# Nanobody design against an HPr family phosphocarrier protein

The starting design was a 112-residue nanobody (VHH) with no reliable predicted placement on its target, an HPr family phosphocarrier protein from a Planctomycetaceae bacterium. Nothing here was measured: the structures were modelled, and the effect of each change was judged from the predicted interface.

Target sequence, possibly a single domain of the protein: MGDDSSFNGDSVRRSVRLECANGLHLTPITALVKKASEFGADIRIRFDGKMANAKSAMDLMLLGATFGAELDVEVTGDDALPAMEAIASVLAEKRD

Starting nanobody: EVQLVESGGGLVQAGGSLRLSCVASGIDIAGREMAWYRQPPGNERDWVATIWIALPLYADSVKGRFTVSRDNAKNTLYLQMNSLEPEDTATYYCWDTRRSIWGQGTLVTVSS

Co-folded model of the target and the binder:
Amino acid sequence: MGDDSSFNGDSVRRSVRLECANGLHLTPITALVKKASEFGADIRIRFDGKMANAKSAMDLMLLGATFGAELDVEVTGDDALPAMEAIASVLAEKRD
Amino acid sequence: EVQLVESGGGLVQAGGSLRLSCVASGIDIAGREMAWYRQPPGNERDWVATIWIALPLYADSVKGRFTVSRDNAKNTLYLQMNSLEPEDTATYYCWDTRRSIWGQGTLVTVSS
Repeated sequence: MGDDSSFNGDSVRRSVRLECANGLHLTPITALVKKASEFGADIRIRFDGKMANAKSAMDLMLLGATFGAELDVEVTGDDALPAMEAIASVLAEKRD
Repeated sequence: EVQLVESGGGLVQAGGSLRLSCVASGIDIAGREMAWYRQPPGNERDWVATIWIALPLYADSVKGRFTVSRDNAKNTLYLQMNSLEPEDTATYYCWDTRRSIWGQGTLVTVSS
């Protein structure tokens, strides 16, 4: 199918490339936290052996993701599918 | 032991205001990522606001009406709620985002 998502129980996983030219800095982080917080789902983002709670600005900042990073997004919960689409959209948005 | 104790809830008419407090003990809230959530009757908890350092973030449904703030000297997180609507009726919870610690909640009822 076209969305790269896999469903394993109530969990959805997807690899998303970070398209922010300056990496995961404050601007995309605040957009992520706001969007992630709108969902009840548990949203985890993994990069370089680290894991971040997408609802925590500090966790996202500590992830250290740079432009072009391949982020492993895992979403668990009843609203996991719409949450995954929303998060992937924010991460894939180009920012200069 | 870490505790978060919410207070300030009550019954208020639509258009009114309330100020909620969350007193923390066992942790220092200064610099912590803190949030308010609410749970309407019969529904899931919804995010209301987050404050990190000095940067507040709000759910669209409350932006412009609610203000999150903190008083580090009193170790207290606040939620000022203005222009309240019946849809704001819920139990409001204080939340330490990184430690996943909830308070007991305080009930806000907004009558039309």

Residues are numbered sequentially along each chain, without an antibody numbering scheme. Each step was made on, and compared with, the best design up to that point, called the reference. All changes were in the nanobody.

## CDR2 and the target helix around Val33

Step 1 made the CDR2 change Leu57→Ile, and the variant scored above the starting design. The nanobody now had a defined position, with Ile57 resting against the target's Thr30, Val33 and Lys34. Isoleucine has the same size as leucine but branches closer to the backbone, which may suit the nonpolar parts of these helical residues. With no dependable earlier pose to compare, that remains an inference. This design became the reference.

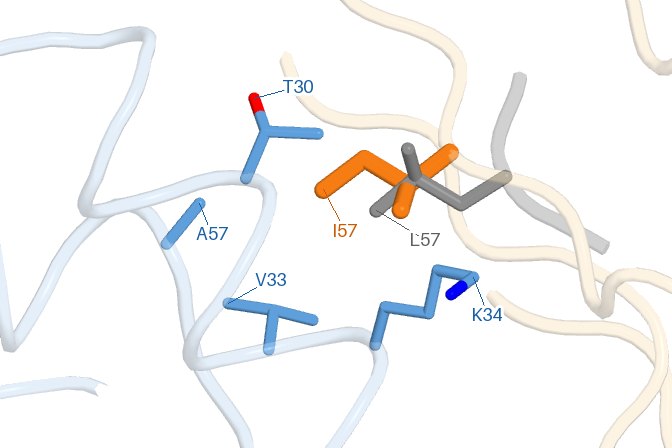
Leu57→Ile beside target Thr30, Val33, Lys34 and Ala57, with the old side chain in gray, the new one in orange and target residues in blue. Throughout, dashed lines are the polar contacts of just the one model drawn; the discussion ignores those that don't recur across predictions.

## The CDR loops around target Ser56 to Met61

Step 2 tried Thr97→Lys in CDR3, and computed binding went down sharply. Thr97 had lain against Ser56, in a loop of the target, whereas the lysine variant could not be placed with confidence. A long, positively charged side chain may be unwelcome so near the target's own Lys55. The reference kept its threonine.

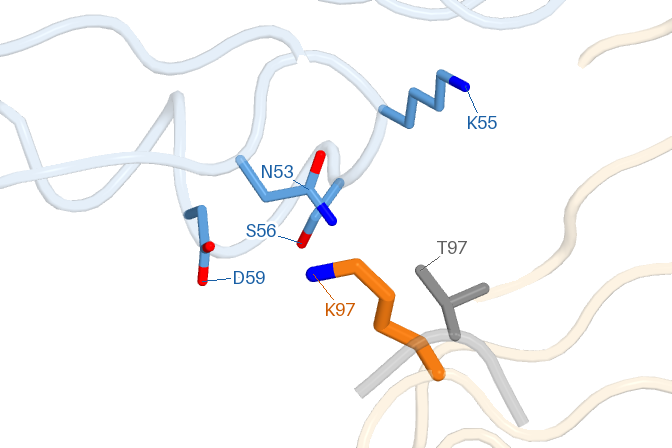
Thr97→Lys, overlaid on the reference pose, with target Asn53, Lys55, Ser56 and Asp59.

In step 3, Glu33→Asp in CDR1 was paired with Thr97→Val, and the design ranked far lower. Glu33 had touched the target's Ser56 and Ala57, forming hydrogen bonds to Ser56 and to the Ala57 backbone. Aspartate keeps the charge with less reach, while valine keeps the shape of threonine without its hydroxyl. Both changes thus altered residues that met Ser56, but the variant had no reliable pose and their effects could not be separated. Neither was kept.

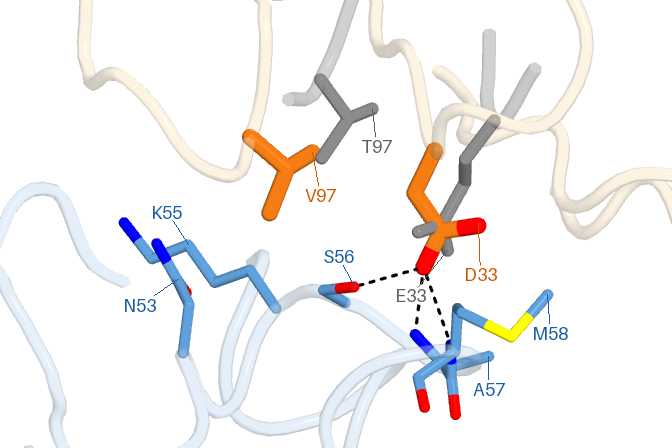
Glu33→Asp and Thr97→Val near target Asn53, Lys55, Ser56, Ala57 and Met58.

Step 4 combined Trp52→Val in CDR2 with Arg98→Tyr in CDR3 and was predicted to bind worse. Trp52 had covered a hydrophobic patch made of the target's Ala57, Met58 and Met61, and Arg98 had formed a salt bridge with target Asp59. Valine offers much less surface than tryptophan, and tyrosine has no positive charge. Either loss could have contributed to the uncertain placement of this variant, which was set aside.

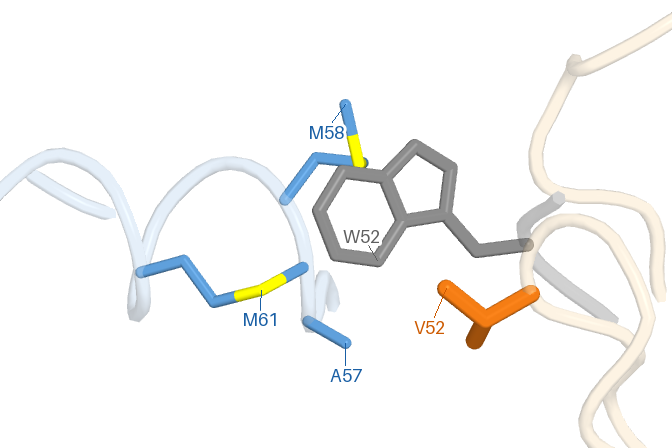
Trp52→Val with target Ala57, Met58 and Met61.

With Tyr58→Ser in CDR2 and Arg98→Lys, step 5 scored below the reference. Ser58 only grazed the target's Lys34, as the tyrosine had, and Lys98 preserved the salt bridge to target Asp59. The new feature was that the nanobody's Lys63 came close to target Lys34. Repulsion between these like charges may have played a part, although the contacts at the changed positions did not explain the result. The reference stayed as it was.

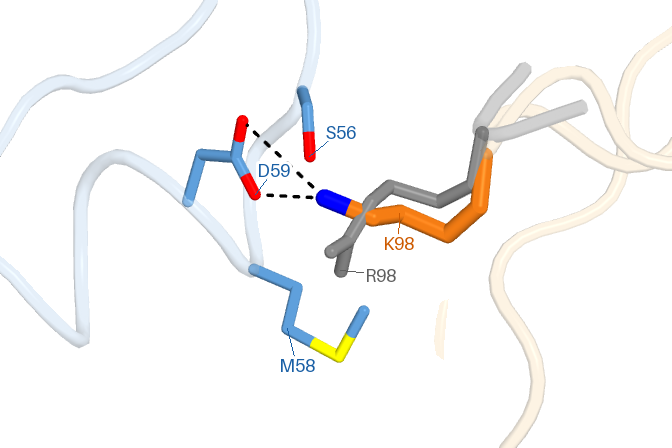
Arg98→Lys with target Ser56, Met58 and Asp59.

Step 6 introduced Thr97→Gln, and computed binding went up. Glutamine lay against the target's Ser56 just as threonine had, so no new contact at this position accounted for the gain. Set beside the lysine of step 2, the result suggested that a longer side chain could fit here if it was polar and uncharged. The salt bridge from Arg98 to target Asp59 disappeared, so a better prediction did not depend on it. Gln97 was carried forward.

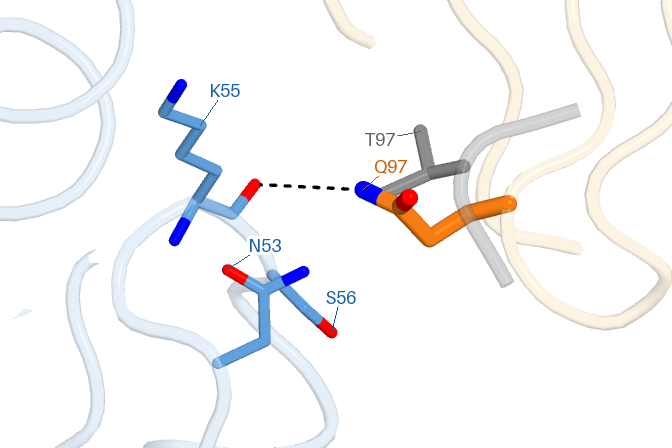
Thr97→Gln with target Asn53, Lys55 and Ser56.

## Contacts across the target's helical face

Step 7 brought together Glu33→Leu, Trp52→Phe and Ile57→Val, and it was predicted to bind much worse. In the reference, Glu33 hydrogen-bonded to target Ser56 and to the backbone of both Ala57 and Met58, which a leucine side chain cannot do. Phenylalanine also offered less surface to the target's methionine patch, and valine less to its Thr30, Val33 and Lys34. No dependable pose emerged to show which loss mattered most, and all three changes were dropped.

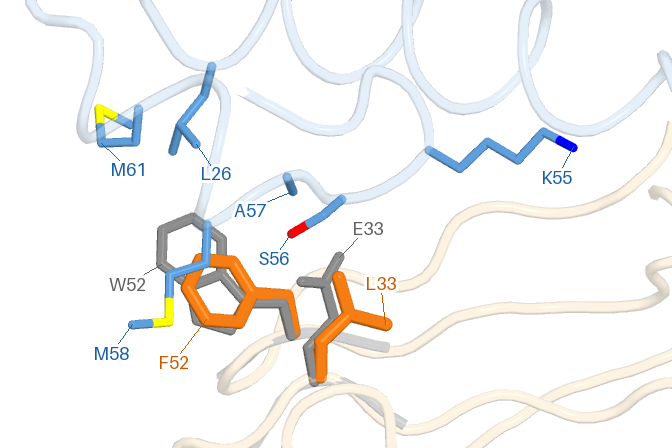
Glu33→Leu and Trp52→Phe, overlaid on the reference pose, with target Leu26, Lys55, Ser56, Ala57, Met58 and Met61.

Trp52→Ser, Tyr58→Ala and Gln97→His made up step 8, which scored far below the reference. Again the model could not settle on a placement. Replacing the large ring over target Ala57, Met58 and Met61 with a small polar serine was a plausible cause. However, histidine also put a rigid ring where glutamine had met target Ser56, and alanine removed a tyrosine that had brushed target Lys34. None of these was tested alone, and none was retained.

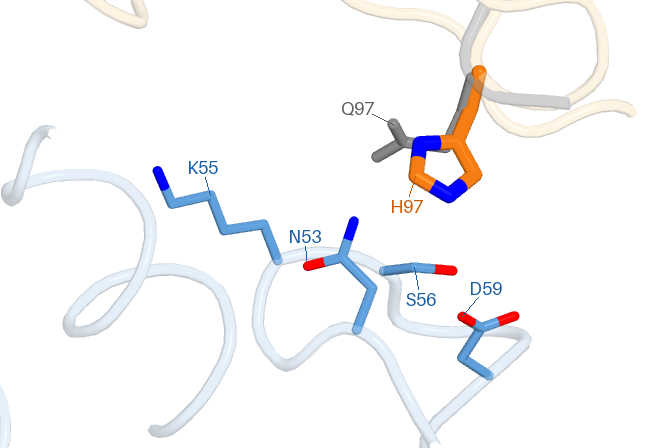
Gln97→His, overlaid on the reference pose, with target Asn53, Lys55, Ser56 and Asp59.

Step 9 combined Glu33→Leu with the CDR2 changes Leu55→Tyr and Ile57→Trp, and computed binding fell steeply. The carboxylate at position 33 was lost once more. At the same time, bulky aromatics replaced Leu55, which had touched target Leu26, and Ile57, which had rested on the helix around target Val33. Missing hydrogen bonds, crowding or both could explain the lack of a well-defined complex. The reference was unchanged.

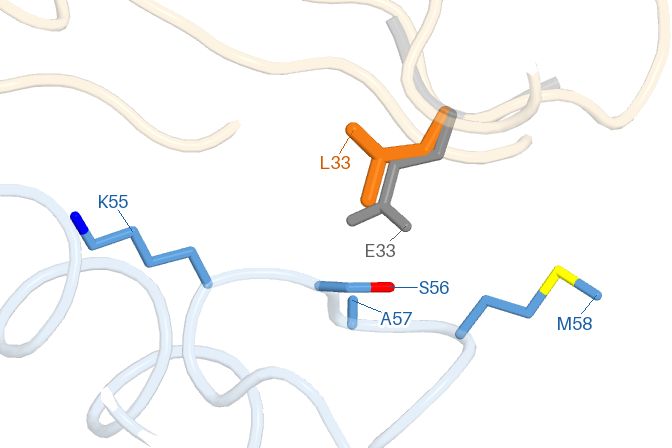
Glu33→Leu, overlaid on the reference pose, with target Lys55, Ser56, Ala57 and Met58.

Step 10 tested Leu55→Phe alone, and it ranked lower. Phenylalanine still met the target's Leu26, so the larger side chain kept the same partner and found no new one. A flat, rigid ring may fit this spot less well than leucine, though the contacts did not show why. Leu55 stayed.

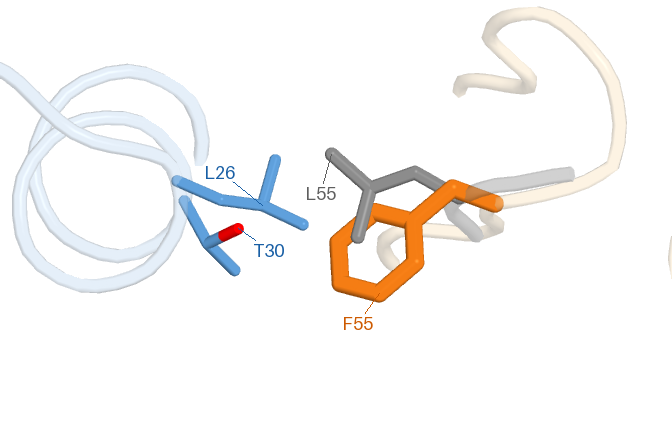
Leu55→Phe with target Leu26 and Thr30.

## CDR1, CDR2 and the surface around target Met58

The CDR1 change Arg32→Tyr, in step 11, was predicted to bind worse. Neither the arginine nor the tyrosine made a consistent contact with the target. The cost may have been indirect, through loop shape or the loss of a positive charge, and the change was not kept.

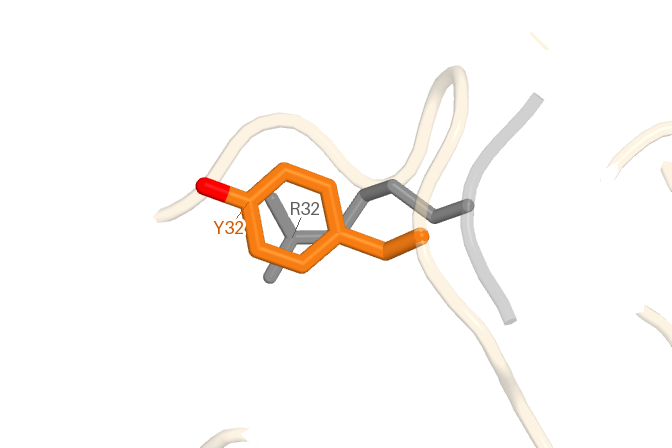
Arg32→Tyr, with no target residue near enough to be drawn.

Step 12 changed two CDR2 neighbours, Trp52→Leu and Ile53→Trp, and the result scored above the reference. Leu52 held on to the target's Ala57 and Met58 but no longer reached Met61. Position 53, where isoleucine had had no lasting contact, now set a tryptophan against target Met58 and Met61. The patch was therefore shared between two side chains, and flexible methionines generally pack well against aromatic rings. The gain belonged to the pair, and both changes entered the reference.

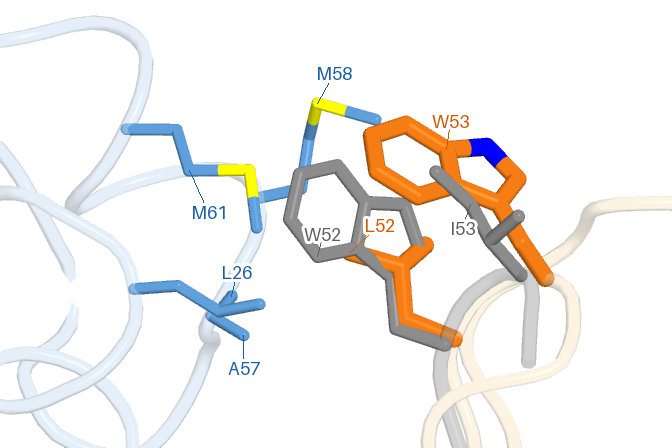
Trp52→Leu and Ile53→Trp with target Leu26, Ala57, Met58 and Met61.

Step 13 applied Arg32→Tyr to this new reference, and computed binding went down. As in step 11, position 32 had no steady partner on the target before or after the change, so the contacts gave no explanation. Arg32 remained.

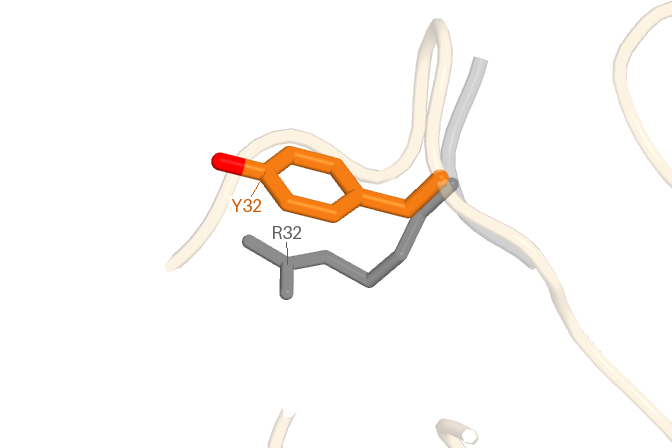
Arg32→Tyr, with no target residue within drawing range.

In step 14, Arg32→Tyr came with Glu33→Asp and the CDR2 change Pro56→Val, and the design ranked higher. This time Tyr32 lay against the target's Met58 and hydrogen-bonded to its Asp59. Asp33 kept the contacts of the glutamate, including the hydrogen bonds to target Ser56 and to the backbone of Ala57 and Met58. Val56, like the proline, stayed clear of lasting contact, and Leu55 lost touch with target Leu26.

One reading is that the shorter aspartate drew CDR1 close enough for the tyrosine to engage, although removing the proline could also have altered how the nanobody sat. All three changes were carried forward.

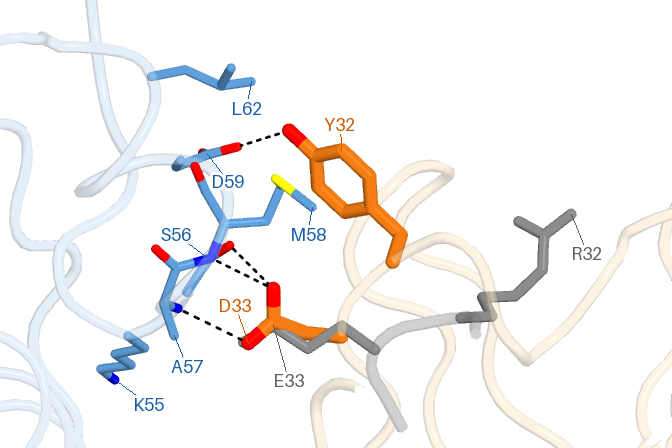
Glu33→Asp and Arg32→Tyr with target Lys55, Ser56, Ala57, Met58, Asp59 and Leu62.

Step 15 reversed one of these with Asp33→Glu, and it scored below the reference. Glutamate still hydrogen-bonded to target Ser56 and the Ala57 backbone, but it lost the bond to the Met58 backbone and its packing against Ala57. Next to it, Tyr32 lost its contacts with target Met58 and Asp59. This single change showed that aspartate was favored in this background, and supported the idea that the tyrosine needed a short acidic neighbour to reach the target. Asp33 was retained.

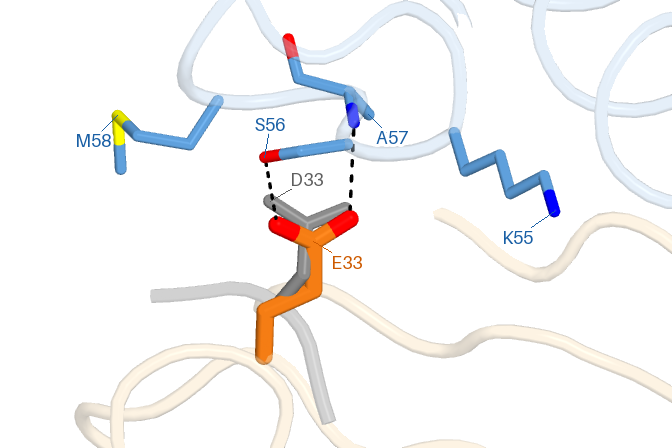
Asp33→Glu with target Lys55, Ser56, Ala57 and Met58.

Step 16 made the CDR2 change Ala54→Ser, and computed binding was essentially unchanged. Neither small side chain had a persistent contact with the target, so the added hydroxyl apparently had little to act on. The reference kept Ala54.

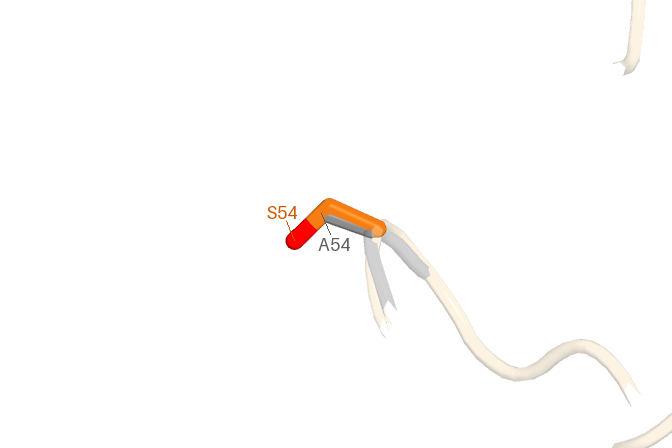
Ala54→Ser, with no target residue close enough to be shown.

## The resulting interface

The best design was that of step 14, which ranked far higher than the start and had a confidently predicted interface. It carried Arg32→Tyr, Glu33→Asp, Trp52→Leu, Ile53→Trp, Pro56→Val, Leu57→Ile and Thr97→Gln.

Final nanobody: EVQLVESGGGLVQAGGSLRLSCVASGIDIAGYDMAWYRQPPGNERDWVATILWALVIYADSVKGRFTVSRDNAKNTLYLQMNSLEPEDTATYYCWDQRRSIWGQGTLVTVSS

In this complex, Leu52 reached target Met61 as well as Ala57 and Met58. Two unchanged framework residues also took part. Trp47 lay against the target's Lys34 and Ser37, and Asp60 formed a salt bridge with target Lys34 while sitting near the like-charged Glu38.

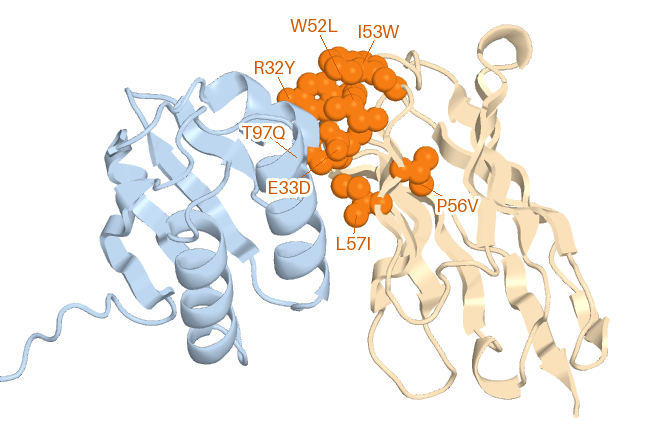
The whole final complex, with the target in pale blue, the nanobody in pale orange and side chains that differ from the start as orange spheres.

## What the predictions favored against this target

The predictions favored a carboxylate at nanobody position 33, where the target's Ser56 leads into a helix and the backbone of Ala57 and Met58 offers hydrogen bonds. With tyrosine at position 32, aspartate was preferred to glutamate, and the tyrosine could then meet target Met58 and Asp59. Tyrosine introduced alone beside Glu33 ranked lower.

The target's Ala57, Met58 and Met61 called for broad hydrophobic cover, best supplied by Leu52 and Trp53 together. Isoleucine at position 57 suited the helix at target Thr30, Val33 and Lys34, with framework Trp47 and Asp60 alongside. At position 97, facing target Ser56, neutral, polar glutamine was favored.

The clearest changes to avoid were lysine at position 97 and phenylalanine at position 55. Designs that put leucine at position 33, or shrank Trp52 without adding tryptophan at 53, were also predicted to bind worse, though each carried other changes that may have shared the cost.